# Fitting a nanobody to an EF-hand domain-containing protein

The site on this EF-hand domain-containing protein posed a mixed chemical problem. Its helices presented leucine, phenylalanine and methionine side chains suited to burial, alongside acidic groups that are costly to bury without polar partners. All binding changes reported here were computed from predicted structures; nothing was measured.

Target sequence: LLQASRPSSDQWKKSAAKIELNETQKQEIKEAFDLFDVDGSGTIDVKELKIAMRALGFEPKKEEIKKMIAETDKEGIGTISFEEFFAIMSVKMSEKDEKEEILKAFKLFDDDDTGSISLNNIKRVAKELGENLTDDELQEMLDEADHDGDGEINKEEFLKMMQKTTLY

Starting nanobody: QVQLVESGGGLVQAGGSLRLSCAASGSTELINSMGWYRQAPGKERELVAAISRSGRRTYYADSVKGRFTISRDNAKNTVYLQMNSLKPEDTAVYYCAADVALLFSEYWGQGTQVTVSS

A model of the two together, with the target as the first chain:
Amino acid sequence: LLQASRPSSDQWKKSAAKIELNETQKQEIKEAFDLFDVDGSGTIDVKELKIAMRALGFEPKKEEIKKMIAETDKEGIGTISFEEFFAIMSVKMSEKDEKEEILKAFKLFDDDDTGSISLNNIKRVAKELGENLTDDELQEMLDEADHDGDGEINKEEFLKMMQKTTLY
Amino acid sequence: QVQLVESGGGLVQAGGSLRLSCAASGSTELINSMGWYRQAPGKERELVAAISRSGRRTYYADSVKGRFTISRDNAKNTVYLQMNSLKPEDTAVYYCAADVALLFSEYWGQGTQVTVSS
Repeated sequence: LLQASRPSSDQWKKSAAKIELNETQKQEIKEAFDLFDVDGSGTIDVKELKIAMRALGFEPKKEEIKKMIAETDKEGIGTISFEEFFAIMSVKMSEKDEKEEILKAFKLFDDDDTGSISLNNIKRVAKELGENLTDDELQEMLDEADHDGDGEINKEEFLKMMQKTTLY
Repeated sequence: QVQLVESGGGLVQAGGSLRLSCAASGSTELINSMGWYRQAPGKERELVAAISRSGRRTYYADSVKGRFTISRDNAKNTVYLQMNSLKPEDTAVYYCAADVALLFSEYWGQGTQVTVSS
């Protein structure tokens, strides 16, 4: 009976995830691009990429900009089309939205506001969900996420864990 | 203490559309990803579509790409599956699923029947 209602855990691992932005985000990307496409050519200078991203509230590091330009301007033309800019910003906005939601979930575990998730935090959440997990099973879950071995899960470890275990 | 209730299934002619809904209740703030699975008679349950906690990342099985759209409304704790251009091979019981990451807990609804007649 329980076996019939529970599919394999592997069905959450997929590499083909799509990015879905809302219409407001799409319009914001368009408006930011248009600020720098002053001649209406449908392209902007690659040196404008960092400033255009700042208009959308991002502060890319030097290495990130270099990588983005290398991936989008492979022939060295020196321009970025709207389609290319939209692709870059879609990834960035999706990452921001996911991080914000993951950090909300972190706070639900870290209800004593210590800045990390302890065994007691996990035990409380397991009880709230009605899970019949032993202390040893809970410790194994903690140990899997605790890569620096300090006995608790910090925000960075939690963020990584949430990304690895979701379908996206 | 997470409950999922599907609705919106039924009988439809090939080429038609249906919209499935899955309402979550209980400890809904702990839900991470949500998705839809289906199981046809004599076949294994398969993942149809899934959506991330933020709604920004989605997955679709190849057999439904371009025809089905998953979405979620976190204010209503509800996930939707818009199914267009339905085919007889889409006939199955459709199950809503949700997980709580870190604990690796998965929660399932009871299913809703979708039947597509030729």

Residues were numbered sequentially along each chain, without an antibody scheme. Of the binder's three recognition loops, CDR1 and CDR3 initially met mostly hydrophobic surface, while CDR2 faced target Asp97, Glu98 and Glu101. Each candidate was made from, and compared with, the best binder so far, termed the parent.

## 1. Positions 33, 54 and 57

My reading of Ser33Lys + Ser54Tyr + Arg57Leu was a loss in predicted affinity. In the parent, CDR2 Ser54 hydrogen-bonded to target Glu98, while Ser33 and Arg57 only grazed the target. The candidate could not be placed reliably, so crowding by tyrosine and loss of arginine's charge near the acids remained conjectures.

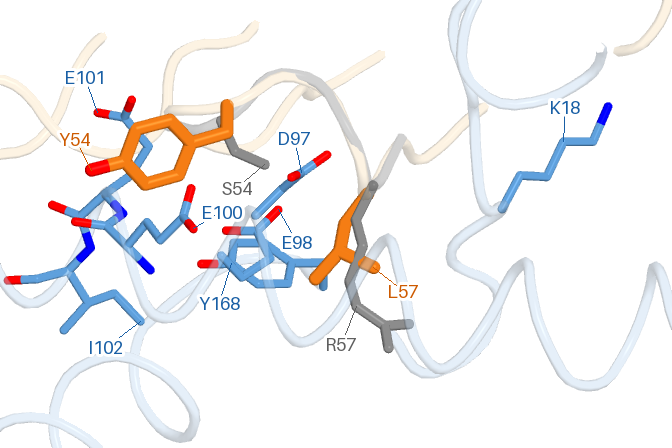
Arg57Leu and Ser54Tyr overlaid on the parent's pose near target Asp97, Glu98 and Glu101, with old side chains gray, new ones orange and target residues blue. Dashes in these pictures mark polar contacts in a single prediction; the text counts only contacts that most of the models share.

## 2. Position 27

The binder was changed by Ser27His, with no net effect on predicted binding. This CDR1 serine had skimmed target Glu128 and Leu129; histidine lay against both and hydrogen-bonded to the Glu128 backbone. The added contacts brought no evident benefit, and the parent was kept.

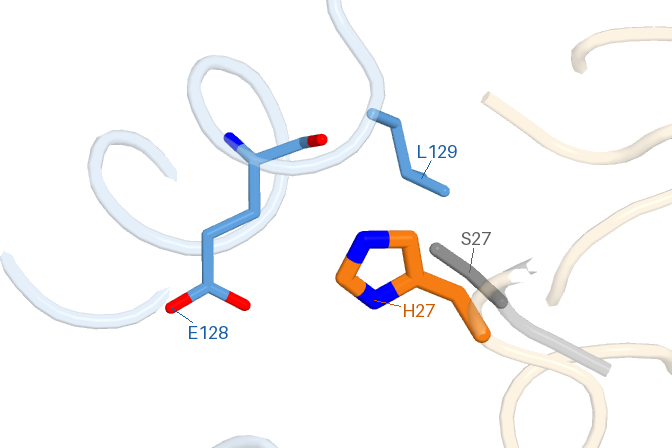
Ser27His beside target Glu128 and Leu129.

## 3. Positions 29 and 59

For Glu29Met + Tyr59Gly, the computed verdict was a destabilized complex. Methionine preserved the CDR1 contact with target Leu108, but glycine in CDR2 largely surrendered tyrosine's contact with target Ala16. CDR3 also lost packing against target Leu129 and Ile122, suggesting a wider loosening.

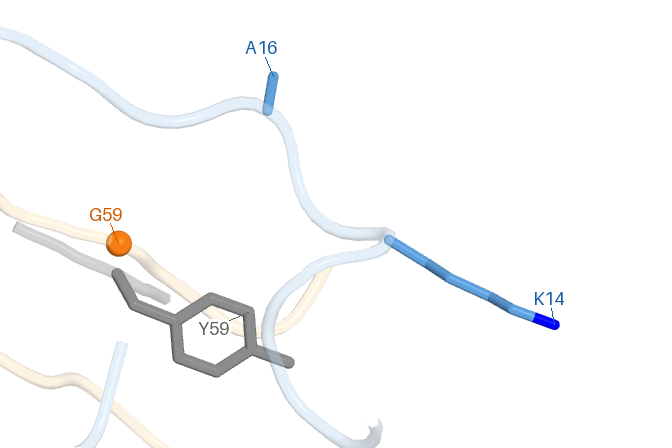
Tyr59Gly near target Lys14 and Ala16.

## 4. Position 35

Relative to the parent, Gly35Pro was predicted to bind worse. Neither residue touched the target consistently, yet the binder shifted, losing hydrogen bonds to target Glu98 and Glu101 while gaining one to Tyr168. Proline's constrained backbone may have distorted the end of CDR1.

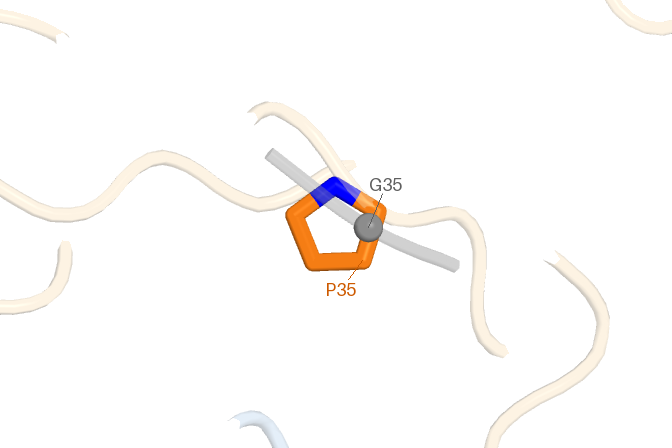
Gly35Pro, with no target residue near enough to draw.

## 5. Positions 33 and 106

With Ser33Tyr + Glu106Tyr, the complex was expected to form less readily. Both positions had been marginal contacts. CDR1 Tyr33 now engaged target Leu167 and Tyr168, and CDR3 Tyr106 reached target Arg6 and Pro7. Contacts with target Leu108, Met162 and Glu98 were lost, however, so the rings may have been accommodated at their neighbours' expense.

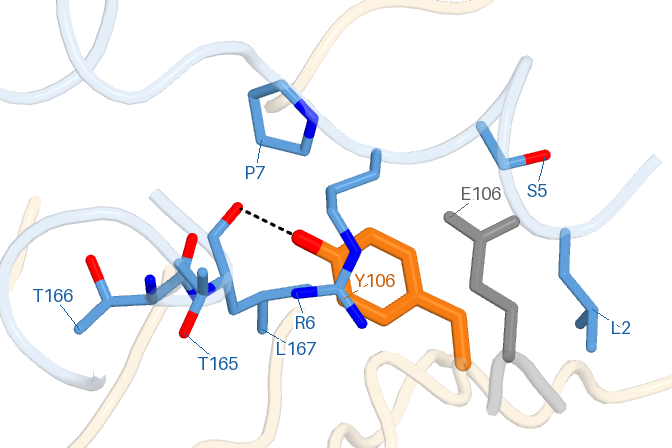
Glu106Tyr near target Arg6, Pro7 and Thr166.

## 6. Position 59

I read Tyr59His as a gain in predicted affinity. The smaller, more polar CDR2 ring rested on target Tyr168 instead of Ala16. The pose shifted, bringing binder Ala101 against target Phe109 and breaking serine hydrogen bonds to target Glu98. Better overall seating plausibly explained the gain, and this candidate became the parent.

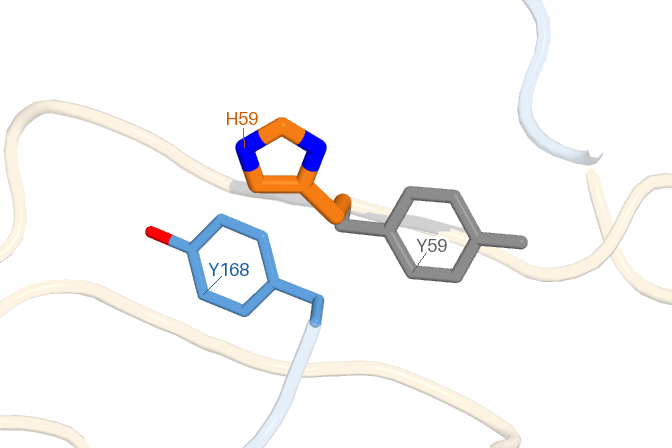
Tyr59His beside target Tyr168, with the old binder overlaid on the new pose.

## 7. Position 99

Introducing Asp99Glu impaired modelled binding. The longer CDR3 acid kept aspartate's hydrogen bonds to target Thr165 and Thr166 and also reached Leu167. Binder Ala101, however, left target Phe109, and binder Glu106 left target Thr166. One extra methylene apparently sufficed to disturb the loop's fit.

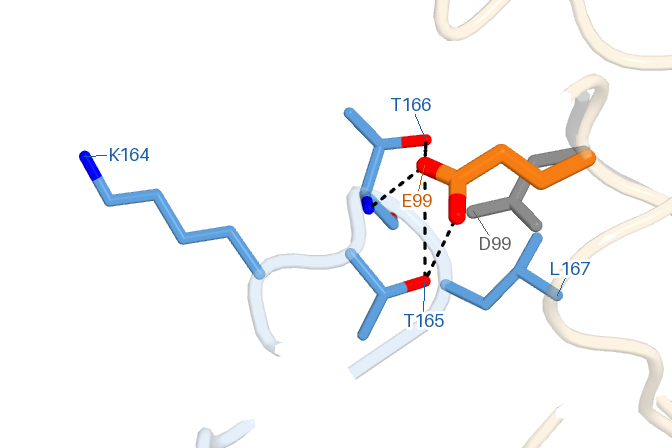
Asp99Glu beside target Thr165, Thr166 and Leu167.

## 8. Positions 54, 57 and 99

The prediction classed Ser54Asp + Arg57Asp + Asp99Glu as destabilizing for binding. In a shifted pose, the two CDR2 positions moved from target Glu98 to the Gln163–Thr165 stretch, and binder residue 99 lost its hydrogen bond to target Thr165. Repulsion from the acidic patch was a plausible cause, although Asp99Glu had been unfavorable alone.

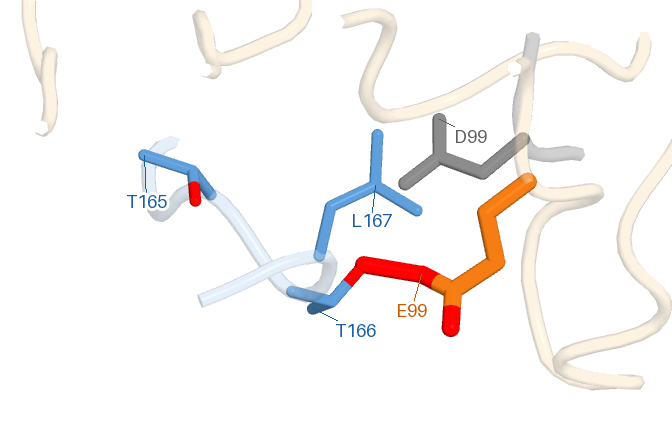
Asp99Glu in this candidate, with target Thr165, Thr166 and Leu167.

## 9. Positions 30, 52 and 99

Compared with the parent, Leu30Thr + Ser52Asn + Asp99Thr was predicted to bind far worse. Binder Thr30 lacked leucine's contacts with target Phe109 and Val125, and binder Thr99 lacked aspartate's hydrogen bonds to target Thr166. The pose changed, and a new bond from binder Asn52 to target Glu98 seemingly could not compensate.

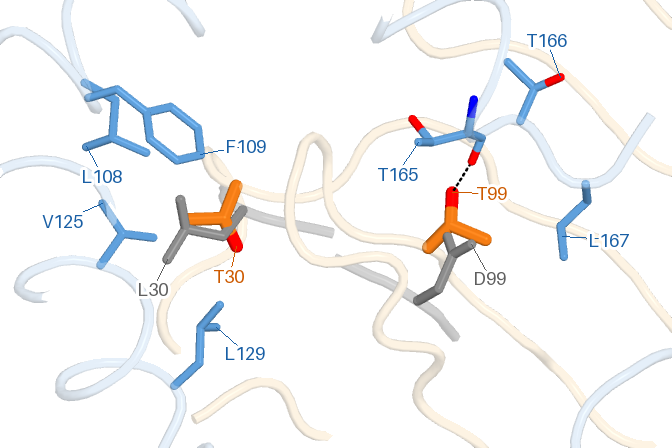
Asp99Thr and Leu30Thr with target Phe109, Val125, Thr165 and Thr166.

## 10. Positions 54, 57 and 107

A binder carrying Ser54Arg + Arg57Ile + Tyr107Phe was expected to form its complex far less readily. The parent's Ser54 had rested on target Glu98, with its Arg57 nearby, and its Tyr107 had hydrogen-bonded to target Glu131. Phenylalanine lacks the necessary hydroxyl, but without a trustworthy pose the cause stayed unresolved.

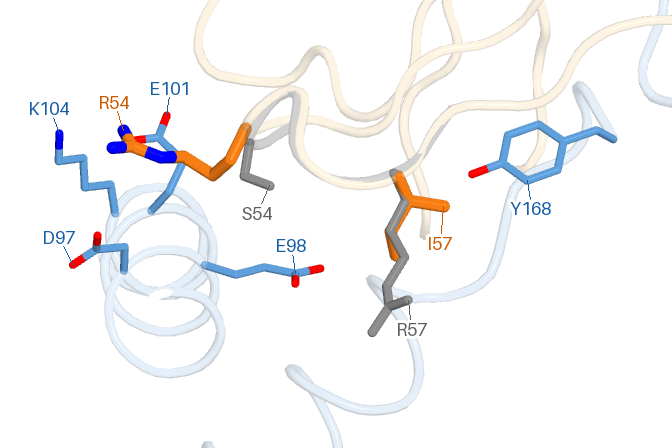
Ser54Arg and Arg57Ile overlaid on the parent's pose near target Asp97, Glu98 and Glu101.

## 11. Positions 56, 59 and 107

My assessment of Arg56Ala + His59Leu + Tyr107Phe was a large loss in predicted affinity. Alanine removed a salt bridge to target Glu98, and phenylalanine exchanged the hydrogen bond to target Glu131 for contact with Leu129. Binder Leu59 added packing around target Trp12 and Ala16, but the extra nonpolar contact appeared a poor substitute for partnering those acids.

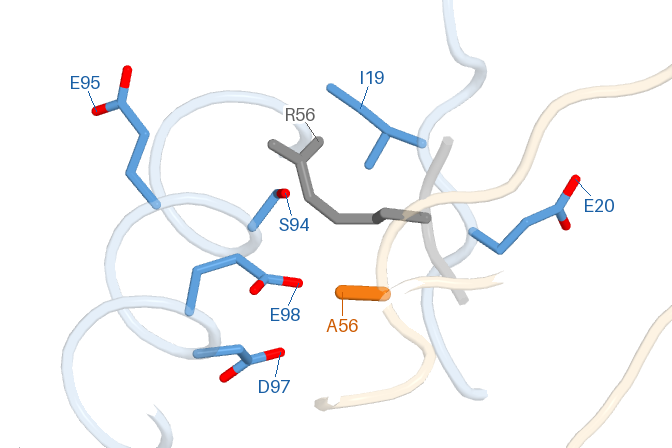
Arg56Ala near target Glu20, Ser94, Asp97 and Glu98.

## 12. Positions 30, 33 and 53

The binder received Leu30Tyr + Ser33Asn + Arg53Ser, and modelled binding was enhanced. In a shifted pose, its Tyr30 retained target Leu108, Val125 and Leu129, released Phe109, and hydrogen-bonded to Arg124 and Glu128. The other mutations gave up a hydrogen bond to target Thr165 and a salt bridge to target Glu101, respectively. A hydroxyl-tipped ring seemed suited to this polar-rimmed hydrophobic patch, though its contribution was not isolated. All three mutations were carried forward.

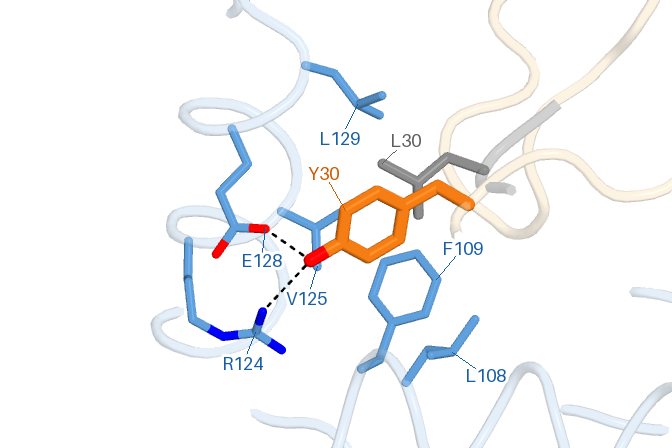
Leu30Tyr among target Leu108, Arg124, Val125, Glu128 and Leu129.

## 13. Positions 52, 55 and 102

The computed verdict on Ser52Gln + Gly55Ala + Leu102Phe was strong destabilization of binding. The mutated CDR2 residues lost hydrogen bonds to target Glu101 and Asn22, and binder Arg57 lost its salt bridge to that glutamate. Binder Phe102 kept leucine's hydrophobic partners and added target Met141. The contacts thus implicated CDR2, although crowding by the ring could not be excluded.

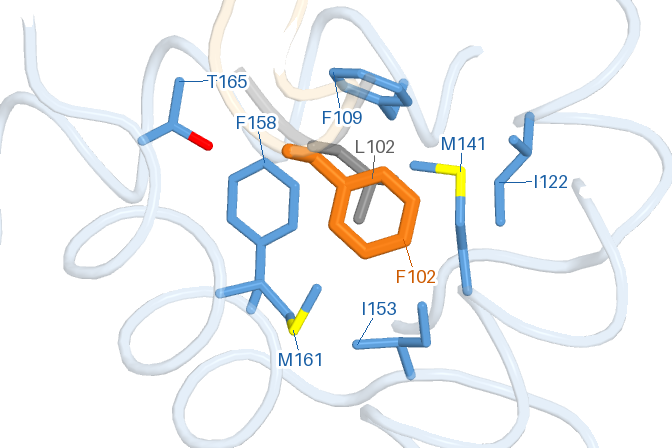
Leu102Phe among target Phe109, Ile122, Met141 and Phe158.

## 14. Positions 52 and 103

Against the parent, Ser52Leu + Leu103Asn was predicted to bind much more weakly. Binder residue 52 lost its hydrogen bond to target Glu101, and binder Asn103 abandoned leucine's contacts with target Val125, Ala126 and Met141. The pose rearranged, with binder Phe104 moving onto that methionine. Each mutation appeared to mismatch the polarity of its original surroundings.

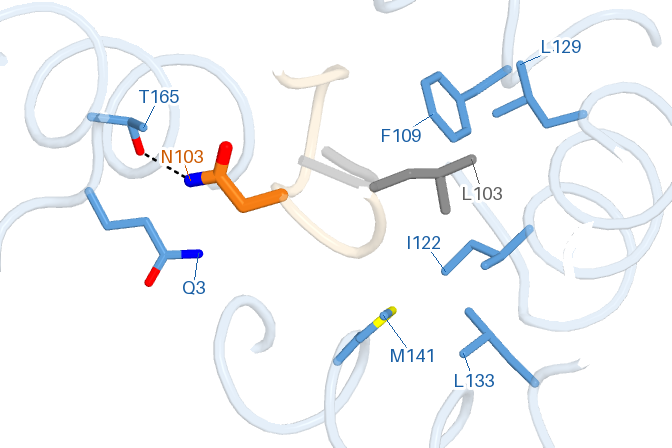
Leu103Asn with target Phe109, Met141 and Thr165.

## 15. Positions 27 and 100

Given Ser27Thr + Val100Ile, the complex was expected to form more readily. CDR1 Thr27 lost serine's hydrogen bond to the target Glu128 backbone, while CDR3 Ile100 lay against target Leu129 as valine had. Isoleucine may have filled that space better, but the contacts did not explain the gain. Both mutations were retained.

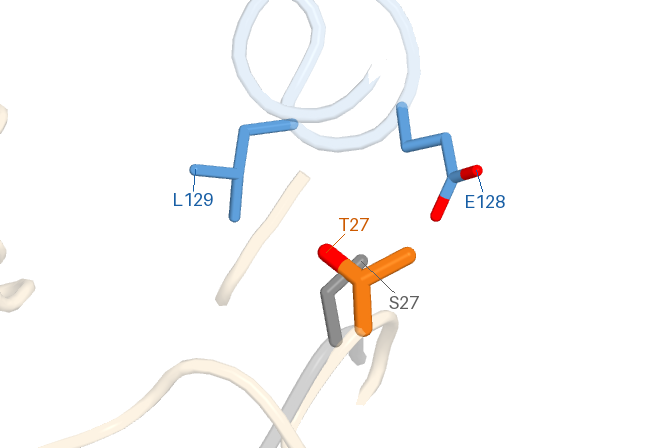
Ser27Thr beside target Glu128 and Leu129.

## The resulting design and the target's preferences

The best design combined Ser27Thr + Leu30Tyr + Ser33Asn + Arg53Ser + Tyr59His + Val100Ile. Its interface was modelled with confidence, and it was predicted to bind far better than the starting nanobody.

Final sequence: QVQLVESGGGLVQAGGSLRLSCAASGTTEYINNMGWYRQAPGKERELVAAISSSGRRTHYADSVKGRFTISRDNAKNTVYLQMNSLKPEDTAVYYCAADIALLFSEYWGQGTQVTVSS

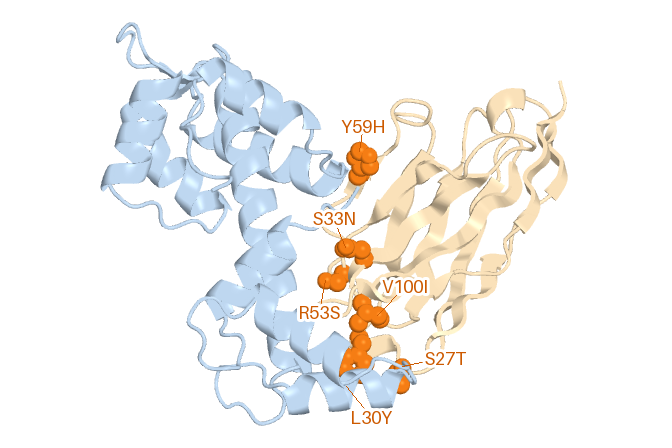
The final complex, with the target pale blue, the binder pale orange and side chains differing from the start as orange spheres.

The predictions favored a hydrophobic CDR3 core: Leu102 and Leu103 around target Phe109, Ala101 and Phe104 at target Met162, and Ile100 on target Leu129. Around it they favored polar rings, with binder Tyr30 reaching target Arg124 and Glu128, binder Tyr107 bonding to target Glu131, and binder His59 resting on target Tyr168. Only the histidine's benefit was isolated. Opposite the acidic patch at target Asp97, Glu98 and Glu101, the preferred CDR2 kept small hydroxyl side chains at 52 and 54 and arginines at 56 and 57, whereas its Arg53 could be relinquished.

The predictions disfavored binder Pro35 and Glu99 individually. Less certainly, because the mutations came in groups, they argued against enlarging serines 52 and 54, acidifying CDR2, removing arginines 56 and 57 or the Tyr107 hydroxyl, and making position 103 polar. Additional contacts alone were an unreliable guide to better predicted binding.